# Fitting an antibody to a Bacteroides phosphohydrolase

The starting design is an antibody Fv that sits against a largely helical surface of a phosphohydrolase from Bacteroides.

Target sequence: MSYITTFTGKHFDPIHPVPEKIDMKDIAHALSLICRANGHTRFFYSVAQHSIACCKEAKTRGLSNHIQLGCLLHDSCETYMSNVTRPIKAKLTEYLKFEDHLQNMIWNHFISESLSDTEN

Starting design: VH: QVQLVQSGAEVKKPGASVKVSCKASGYFFTFHNMHWVRQAPGQGLEWIGYIRPKDDEAYYNQKFKNRVTMTRDTSTSTAYMELSRLRSEDTAVYYCARADLSNDTIVYYFTIWGQGTTLTVSS VL: DIQMTQSPSSLSASVGDRVTITCKASQSVYQSGYNSLNWYQQKPGKAPKLLIYAASRLQSGVPSRFSGSGSGTDFTLTISPVQAEDFATYYCQQEKDTKFTFGAGTKLELK

Structure prediction before any mutation:
């Protein structure tokens, strides 16, 4: 069995993720230490900084809380999988499937859009 | 409610190009890949390719790679498929379809489809 | 590319019958613990409707009279008992390596 140990001490398997092990503290902590652009910015710029900027832009435009939270979490799978450059990732079809699965699981864990017809 | 609405029917001559649109609503457009599938009259389904709206990366069936371009506009939640150098055998209904995953697999499938766009290519 | 061969190309059945449609892949569609094989139903003038995903998993809202089985290269869709609304065309579809291929379809007709 393979796993990573998260900031909060969870044994998390990125290939067989379970919703119960997804934790916002782990997401916030890890994304604050992962750099954007594979480190090719002049100064450190984290995935968390980018995610917050996307969320604030959605809020400034008056978009719903669901959209704001979606923007905040759009790269959250990197908490558990890190980042791979797009040219290489495009050739790694299994990685793309694991990435999409995990991102979708995180999204569904925190955002219940498909079940929220009552929220309008 | 989740919905995909496609542009209207097109009639084109051989050698021309067509650009079909697919407007998404009711979900986070950038969180789901968008596929294109066609069906010639009386024939089966044929996959053309998909685009990742998150990063604007497109992946094509090799059969179409030199004639198809898939794009999207995140500000309007709209995906586009352009097919060039049209031939009579490109006459078909063209569907957009949203790729979904369930929590229990990594297998993609299509539950949300557009209504289809009829393309007729005739001399 | 993985070729999908469906059989039969058409068949006739009465309401109440048990119907079996097969789908054979030219290569295994098993990937990362799952069979990358789905089944769709299509009625004339309509977009396809998902019935079964990952070979055997029933989509939400699909009646339990539909079932899927098989692994690797050989797959089966079973409809038992056939109902009046089941007369349609059925497609298998593989998506291994995110390269999608549909079978040619099986038309189920009222006898």
């Amino acid at each position: 069995m393979s796993y990573i140990t998260t900031f909060t001490g969870k044994h998390f398997d990125p290939i067989h993720p379970v919703p119960e092990k997804i934790d916002m503290k782990d997401i916030a902590h890890a994304l604050s230490l992962i750099c954007r652009a594979n480190g090719h910015t002049r100064f450190f710029y984290s995935v968390a900084q980018h995610s917050i900027a996307c969320c604030k832009e959605a809020k400034t435009r008056g978009l719903s809380n669901h959209i704001q939270l979606g923007c905040l979490l759009h790269d959250s799978c990197e908490t558990y999988m890190s980042n791979v450059t797009r040219p290489i990732k495009a050739k790694l079809t299994e990685y793309l499937k694991f990435e999409d699965h995990l991102q979708n699981m995180i999204w569904n864990h925190f955002i219940s859009e498909s079940l929220s017809d009552t929220e309008n | 409610q989740v919905q995909l609405v496609q542009s209207g029917a097109e009639v084109k001559k051989p050698g021309a190009s067509v650009k079909v649109s697919c407007k998404a609503s009711g979900y986070f457009f950038t969180f789901h890949n968008m596929h294109w599938v066609r069906q010639a009259p009386g024939q089966g389904l044929e996959w053309i390719g998909y685009i990742r709206p998150k990063d604007d990366e497109a992946y094509y069936n090799q059969k179409f790679k030199n004639r198809v371009t898939m794009t999207r506009d995140t500000s309007t939640s709209t995906a586009y498929m352009e097919l060039s150098r049209l031939r009579s055998e490109d006459t078909a209904v063209y569907y957009c379809a949203r790729a979904d995953l369930s929590n229990d697999t990594i297998v993609y499938y299509f539950t949300i489809w557009g209504q289809g766009t009829t393309l007729t290519v005739s001399s | 590319d993985i070729q999908m061969t469906q059989s039969p190309s058409s068949l006739s059945a009465s309401v109440g019958d048990r119907v079996t449609i097969t789908c054979k892949a030219s290569q295994s569609v098993y990937q990362s613990g799952y069979n990358s094989l789905n089944w769709y139903q299509q009625k004339p003038g309509k977009a396809p409707k998902l019935l079964i995903y990952a070979a055997s998993r029933l989509q939400s809202g699909v009646p339990s009279r539909f079932s899927g089985s098989g692994s690797g290269t050989d797959f089966t869709l079973t409809i038992s008992p056939v109902q009046a609304e089941d007369f349609a065309t059925y497609y298998c579809q593989q998506e291994k390596d995110t390269k999608f291929t549909f079978g040619a379809g099986t038309k189920l007709e009222l006898k």

Every structure and outcome here is computed by a model, with nothing measured at the bench. Residues are numbered sequentially along each chain.

Heavy-chain CDR-H1 lays two phenylalanines on a patch around target Ile67, Gly70 and Trp107. CDR-H2 faces a charged region that includes target Asp75, Arg86 and Asp100, while CDR-H3 follows the target from Lys97 to Met105. The light chain gathers around target Thr93, Glu94 and Lys97.

## Around target Asp100

What does heavy-chain R52H do? Arg52 forms salt bridges with target Glu99 and Asp100, but also lies near the target's positive Lys89.

Prediction: The substitution is tolerated, and the starting design remains the running best. His52 makes no lasting target contact. Relief from charge repulsion may offset the lost salt bridges.

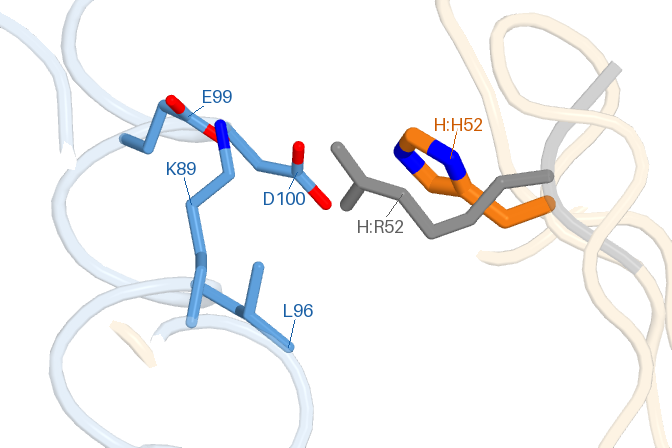
Heavy-chain R52H, with the old side chain in gray, the new in orange, and target Lys89, Leu96, Glu99 and Asp100 in blue. Dashes in these pictures mark polar contacts in a single prediction; the description keeps to bonds found in a majority of the models.

How does heavy-chain L101I fare? Leu101 rests against target Asp100 and His101.

Prediction: The mutant comes out ahead and becomes the running best, so Ile101 is carried forward. It contacts target His101 and Asn104. Isoleucine branches closer to the backbone than leucine, which may fit this helical surface better.

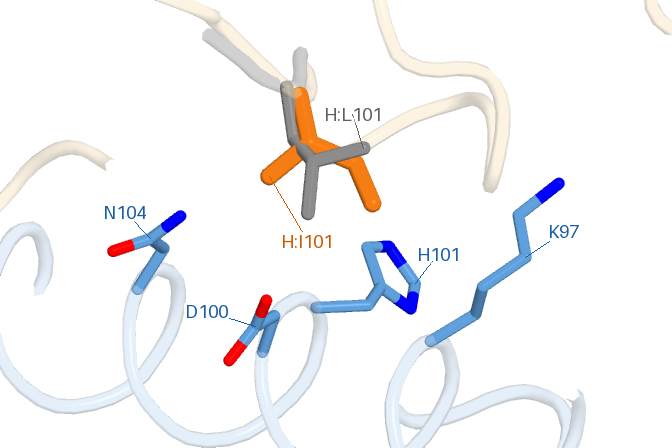
Heavy-chain L101I beside target Lys97, Asp100, His101 and Asn104.

## CDR-H1 and the contacts along the target's helices

What happens with heavy-chain Y27R? Tyr27 only grazes target Glu113 and Leu115.

Prediction: The mutant is level with the running best and is not kept. Arg27 merely brushes target Glu113, without forming a salt bridge. Contacts gained in CDR-H2 may balance those lost in the other heavy-chain loops.

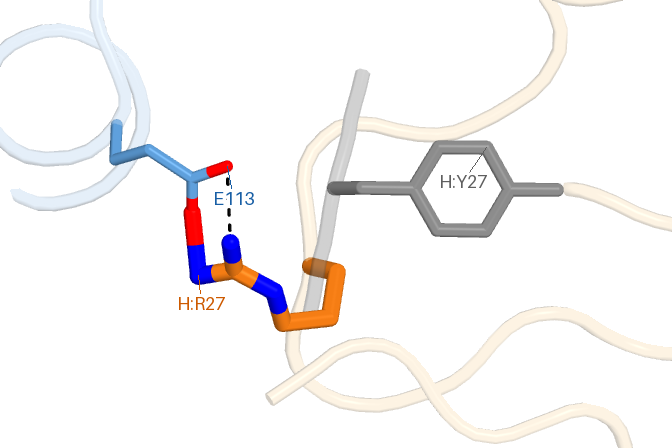
Heavy-chain Y27R near target Glu113, with the old binder overlaid on the new pose.

What about heavy-chain F28W together with light-chain S36W? Phe28 nestles among target His66, Ile67, Ile111, Glu113 and Leu115, while Ser36 hardly reaches target Lys97.

Prediction: The pair is expected to weaken binding and is dropped. Trp28 retains target His66, Ile111 and Leu115, and Trp36 leans on target Lys97, but heavy-chain Asn103 loses its hold on target His101 and Met105. The added bulk may shift the antibody, though neither substitution can be blamed alone.

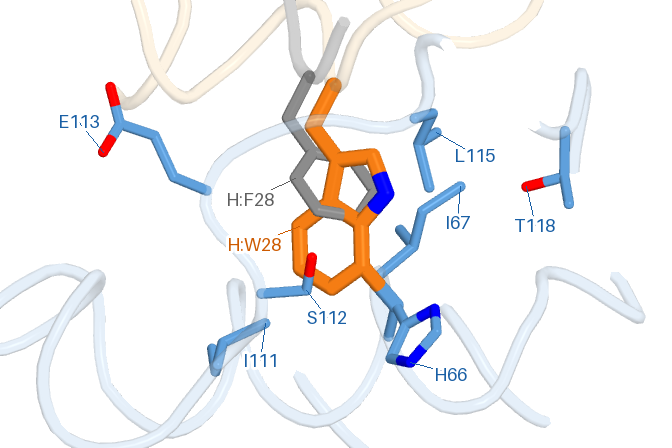
Heavy-chain F28W among target His66, Ile67, Ile111, Glu113 and Leu115.

How does heavy-chain T30S compare? Thr30 makes only glancing contact with target Trp107.

Prediction: The substitution is tolerated, leaving the running best unchanged. Ser30 touches the tryptophan just as lightly, suggesting that threonine's methyl group contributes little.

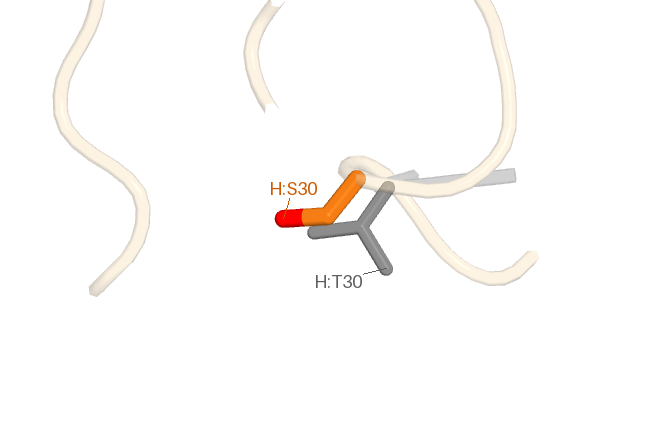
Heavy-chain T30S, with no target residue near enough to draw.

What follows from combining heavy-chain F31V and Y108G? Phe31 lies against target Gly70 and Trp107. Tyr108 presses on target Lys97 and Asp100 and hydrogen-bonds to the latter.

Prediction: This mutant is far less likely to bind, by the model, and is discarded. It cannot be placed reliably on the target, so its contacts are unknown. Removing both rings probably strips packing from two parts of the interface, and glycine may loosen CDR-H3, but their shares cannot be separated.

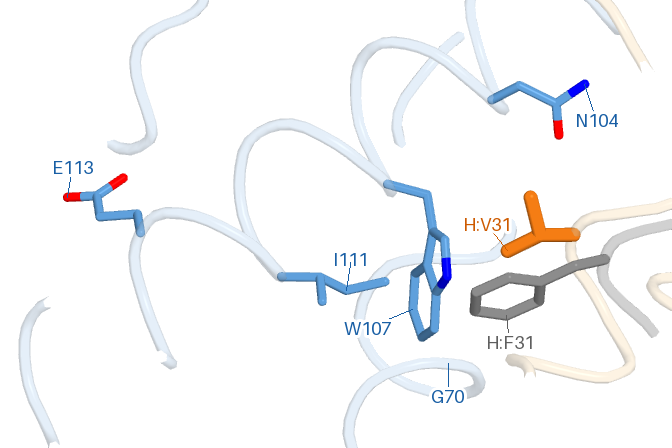
Heavy-chain F31V with target Gly70, Asn104, Trp107, Ile111 and Glu113.

What does light-chain T98V do? In the running best, Thr98 skims target Thr93 and Lys97.

Prediction: Modelled binding is about the same, and threonine stays. Val98 settles against target Lys97, while heavy-chain Arg52 loses its salt bridge to target Asp100. The threonine hydroxyl appears dispensable.

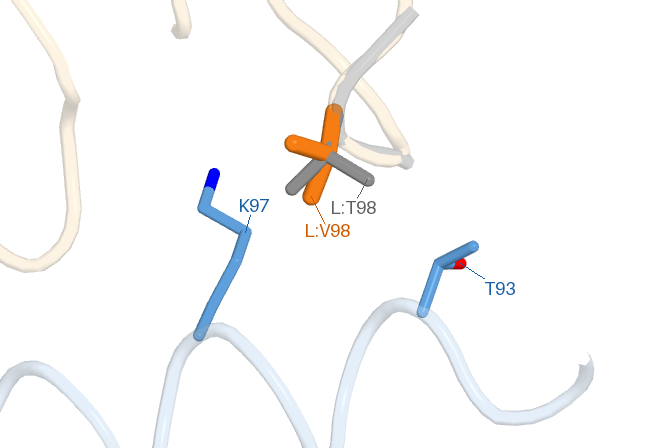
Light-chain T98V beside target Thr93 and Lys97.

How does heavy-chain N103H fare? Asn103 touches target Met105 and makes a backbone hydrogen bond to target His101.

Prediction: The substitution is tolerated but not adopted. His103 keeps target Met105 and reaches target Asn108, perhaps compensating for the hydrogen bond it gives up.

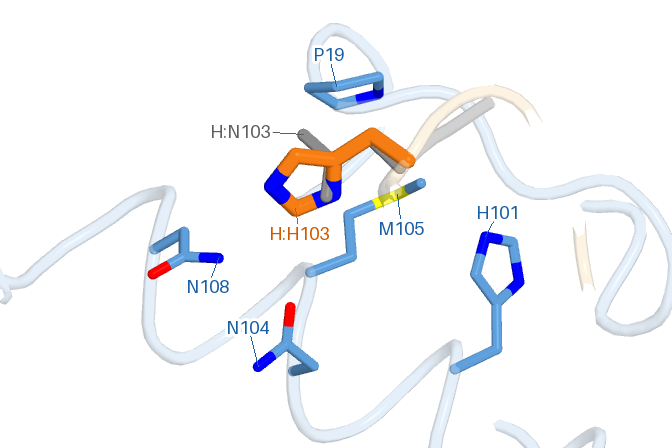
Heavy-chain N103H with target Pro19, His101, Asn104, Met105 and Asn108.

What about heavy-chain Y27V? It replaces the tyrosine at the fringe of target Glu113 and Leu115.

Prediction: The mutant ties with the running best, which stands. Val27 has only faint contact with target Leu115, consistent with a position that carries little of the interface.

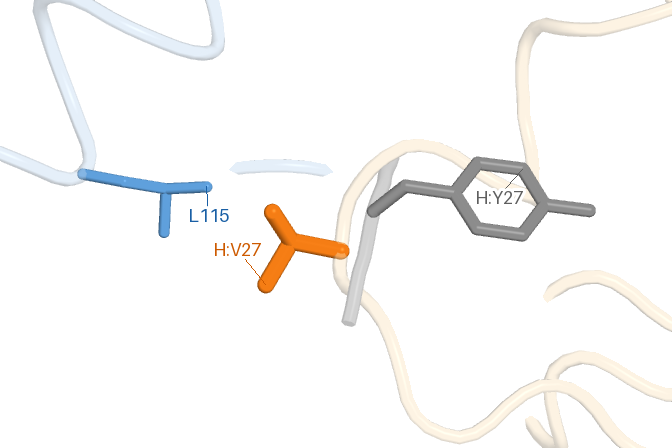
Heavy-chain Y27V near target Leu115, with the old binder overlaid on the new pose.

What happens when heavy-chain Y27N is paired with light-chain D97K? Tyr27 brushes target Glu113 and Leu115, and Asp97 scarcely meets target Thr93.

Prediction: The pair is tolerated, and neither substitution is carried forward. Asn27 rests on target Ile67, while Lys97 of the light chain stays at the margin of target Thr93. Both sites seem peripheral enough to accept quite different chemistry.

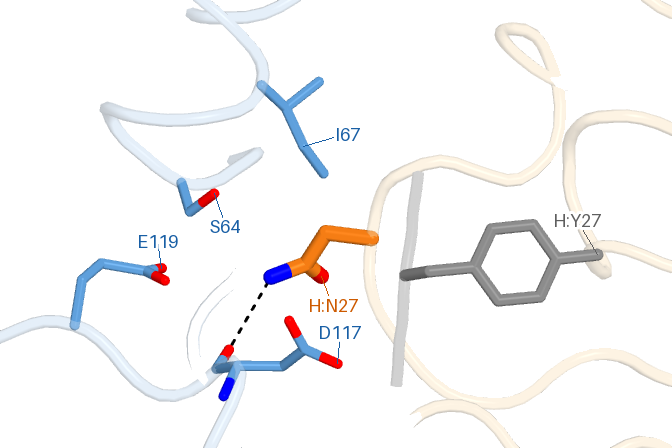
Heavy-chain Y27N with target Ser64, Ile67, Asp117 and Glu119, the old binder overlaid on the new pose.

What does heavy-chain F31E do? The ring of Phe31 covers target Gly70 and Trp107.

Prediction: The substitution is severely damaging in the model, so phenylalanine stays. Glu31 still meets target Trp107 but loses Gly70. A glycine in a helix leaves room for a flat ring, and putting a carboxylate there probably costs both packing and hydration. Lost ring packing would also fit the result for the mutant containing F31V.

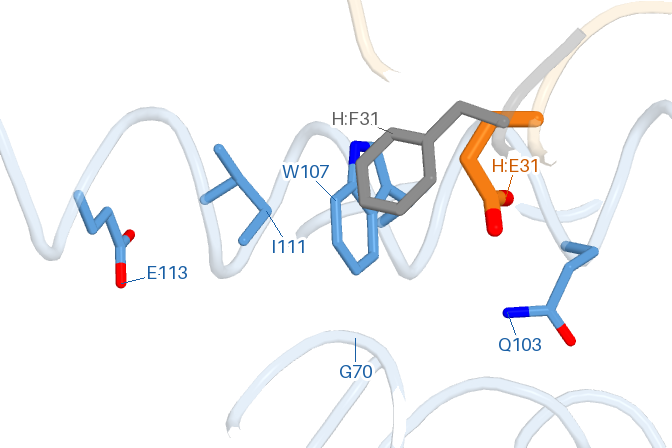
Heavy-chain F31E among target Gly70, Gln103, Trp107, Ile111 and Glu113.

How does heavy-chain H32T compare? His32 sits against target Glu113 and hydrogen-bonds to it.

Prediction: Little changes, and the running best holds. Thr32 has no persistent target contact, so the hydrogen bond was probably worth little.

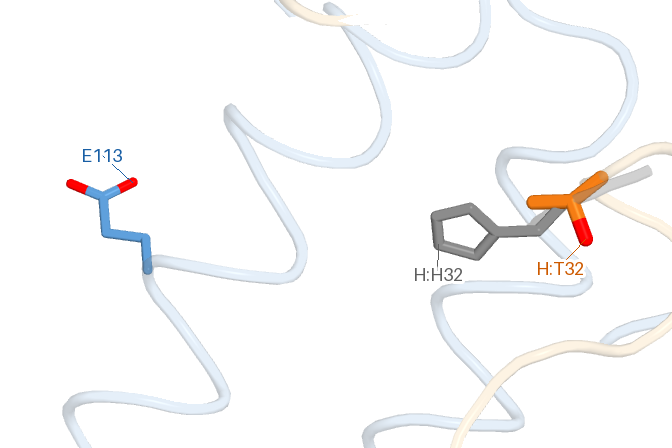
Heavy-chain H32T near target Glu113.

## CDR-H2 and target Arg86

What happens with heavy-chain D55Y? Asp55 only just reaches target Arg86.

Prediction: The substitution is expected to strengthen binding greatly, and it joins L101I in the running best. Tyr55 packs against target Arg86, whose long side chain and flat guanidinium group may suit an aromatic partner. CDR-H1 also resettles, which may contribute: heavy-chain Phe28 trades target Ile111 and Glu113 for Gly70 and Trp107, and heavy-chain Phe31 gains target His74.

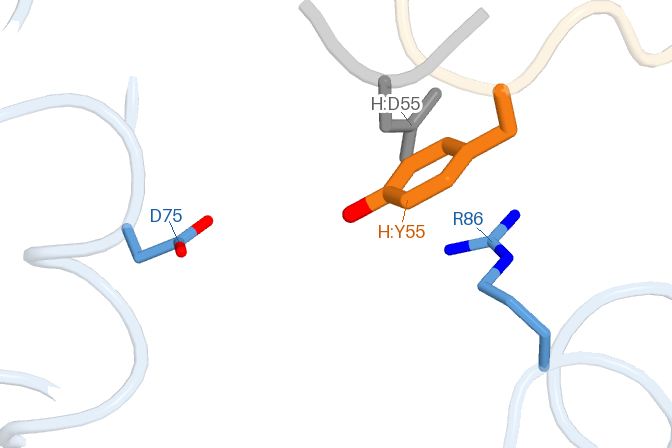
Heavy-chain D55Y beside target Asp75 and Arg86.

What about heavy-chain E57I with light-chain T98N? Glu57 lies against target Arg86 and forms a salt bridge with it, while Thr98 grazes target Thr93 and Lys97.

Prediction: The mutant comes out ahead, and both substitutions enter the running best. Ile57 rests on target Ala90, and Asn98 on target Thr93. The salt bridge is gone, but heavy-chain Tyr55 gains a backbone hydrogen bond to target Arg86, and heavy-chain Asn33 hydrogen-bonds to target Asp100. Closer seating may explain the gain, which cannot be assigned to either substitution alone.

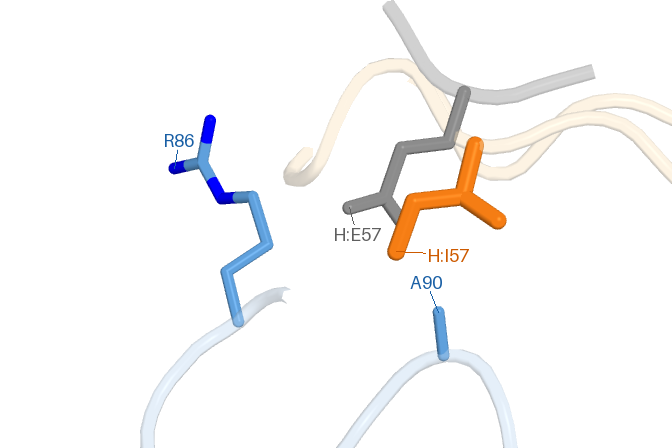
Heavy-chain E57I beside target Arg86 and Ala90.

## The whole interface

The best design overall carries heavy-chain D55Y, E57I and L101I with light-chain T98N. It comes out far ahead of the start in the prediction, and its interface is modelled with confidence.

Final design: VH: QVQLVQSGAEVKKPGASVKVSCKASGYFFTFHNMHWVRQAPGQGLEWIGYIRPKYDIAYYNQKFKNRVTMTRDTSTSTAYMELSRLRSEDTAVYYCARADISNDTIVYYFTIWGQGTTLTVSS VL: DIQMTQSPSSLSASVGDRVTITCKASQSVYQSGYNSLNWYQQKPGKAPKLLIYAASRLQSGVPSRFSGSGSGTDFTLTISPVQAEDFATYYCQQEKDNKFTFGAGTKLELK

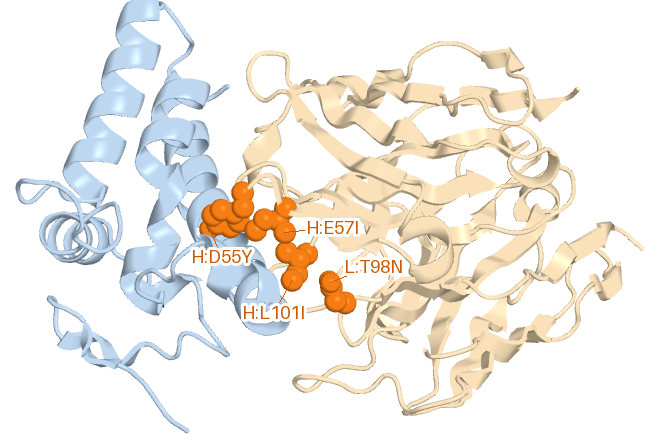
The final complex, with the target in pale blue, the binder in pale orange and the side chains that differ from the start as orange spheres.

The predictions favor aromatic rings at two heavy-chain positions above all. Phe31 covers target Gly70, His74 and Trp107. Tyr55, in the final complex, lies among target Arg86, Lys89, Leu96 and Glu99, and does far better than aspartate despite the nearby positive charges.

They also favor isoleucine over leucine at heavy-chain position 101, against target His101 and Asn104. Hydrophobic heavy-chain Ile57 and polar light-chain Asn98 are supported as a pair. Heavy-chain Phe28 and Tyr108 are sensible to keep, although each was changed only in a double mutant. Salt bridges from heavy-chain Lys54 to target Asp75 and from light-chain Glu95 to target Lys97 appear in both the starting and final designs, but remain untested.

Heavy-chain positions 27, 30, 32, 52 and 103 and light-chain position 97 accept the replacements tried, without clear gain. What the predictions advise against is a negative charge at heavy-chain position 31, removing the rings at heavy-chain positions 31 and 108 together, or placing tryptophans at both heavy-chain position 28 and light-chain position 36.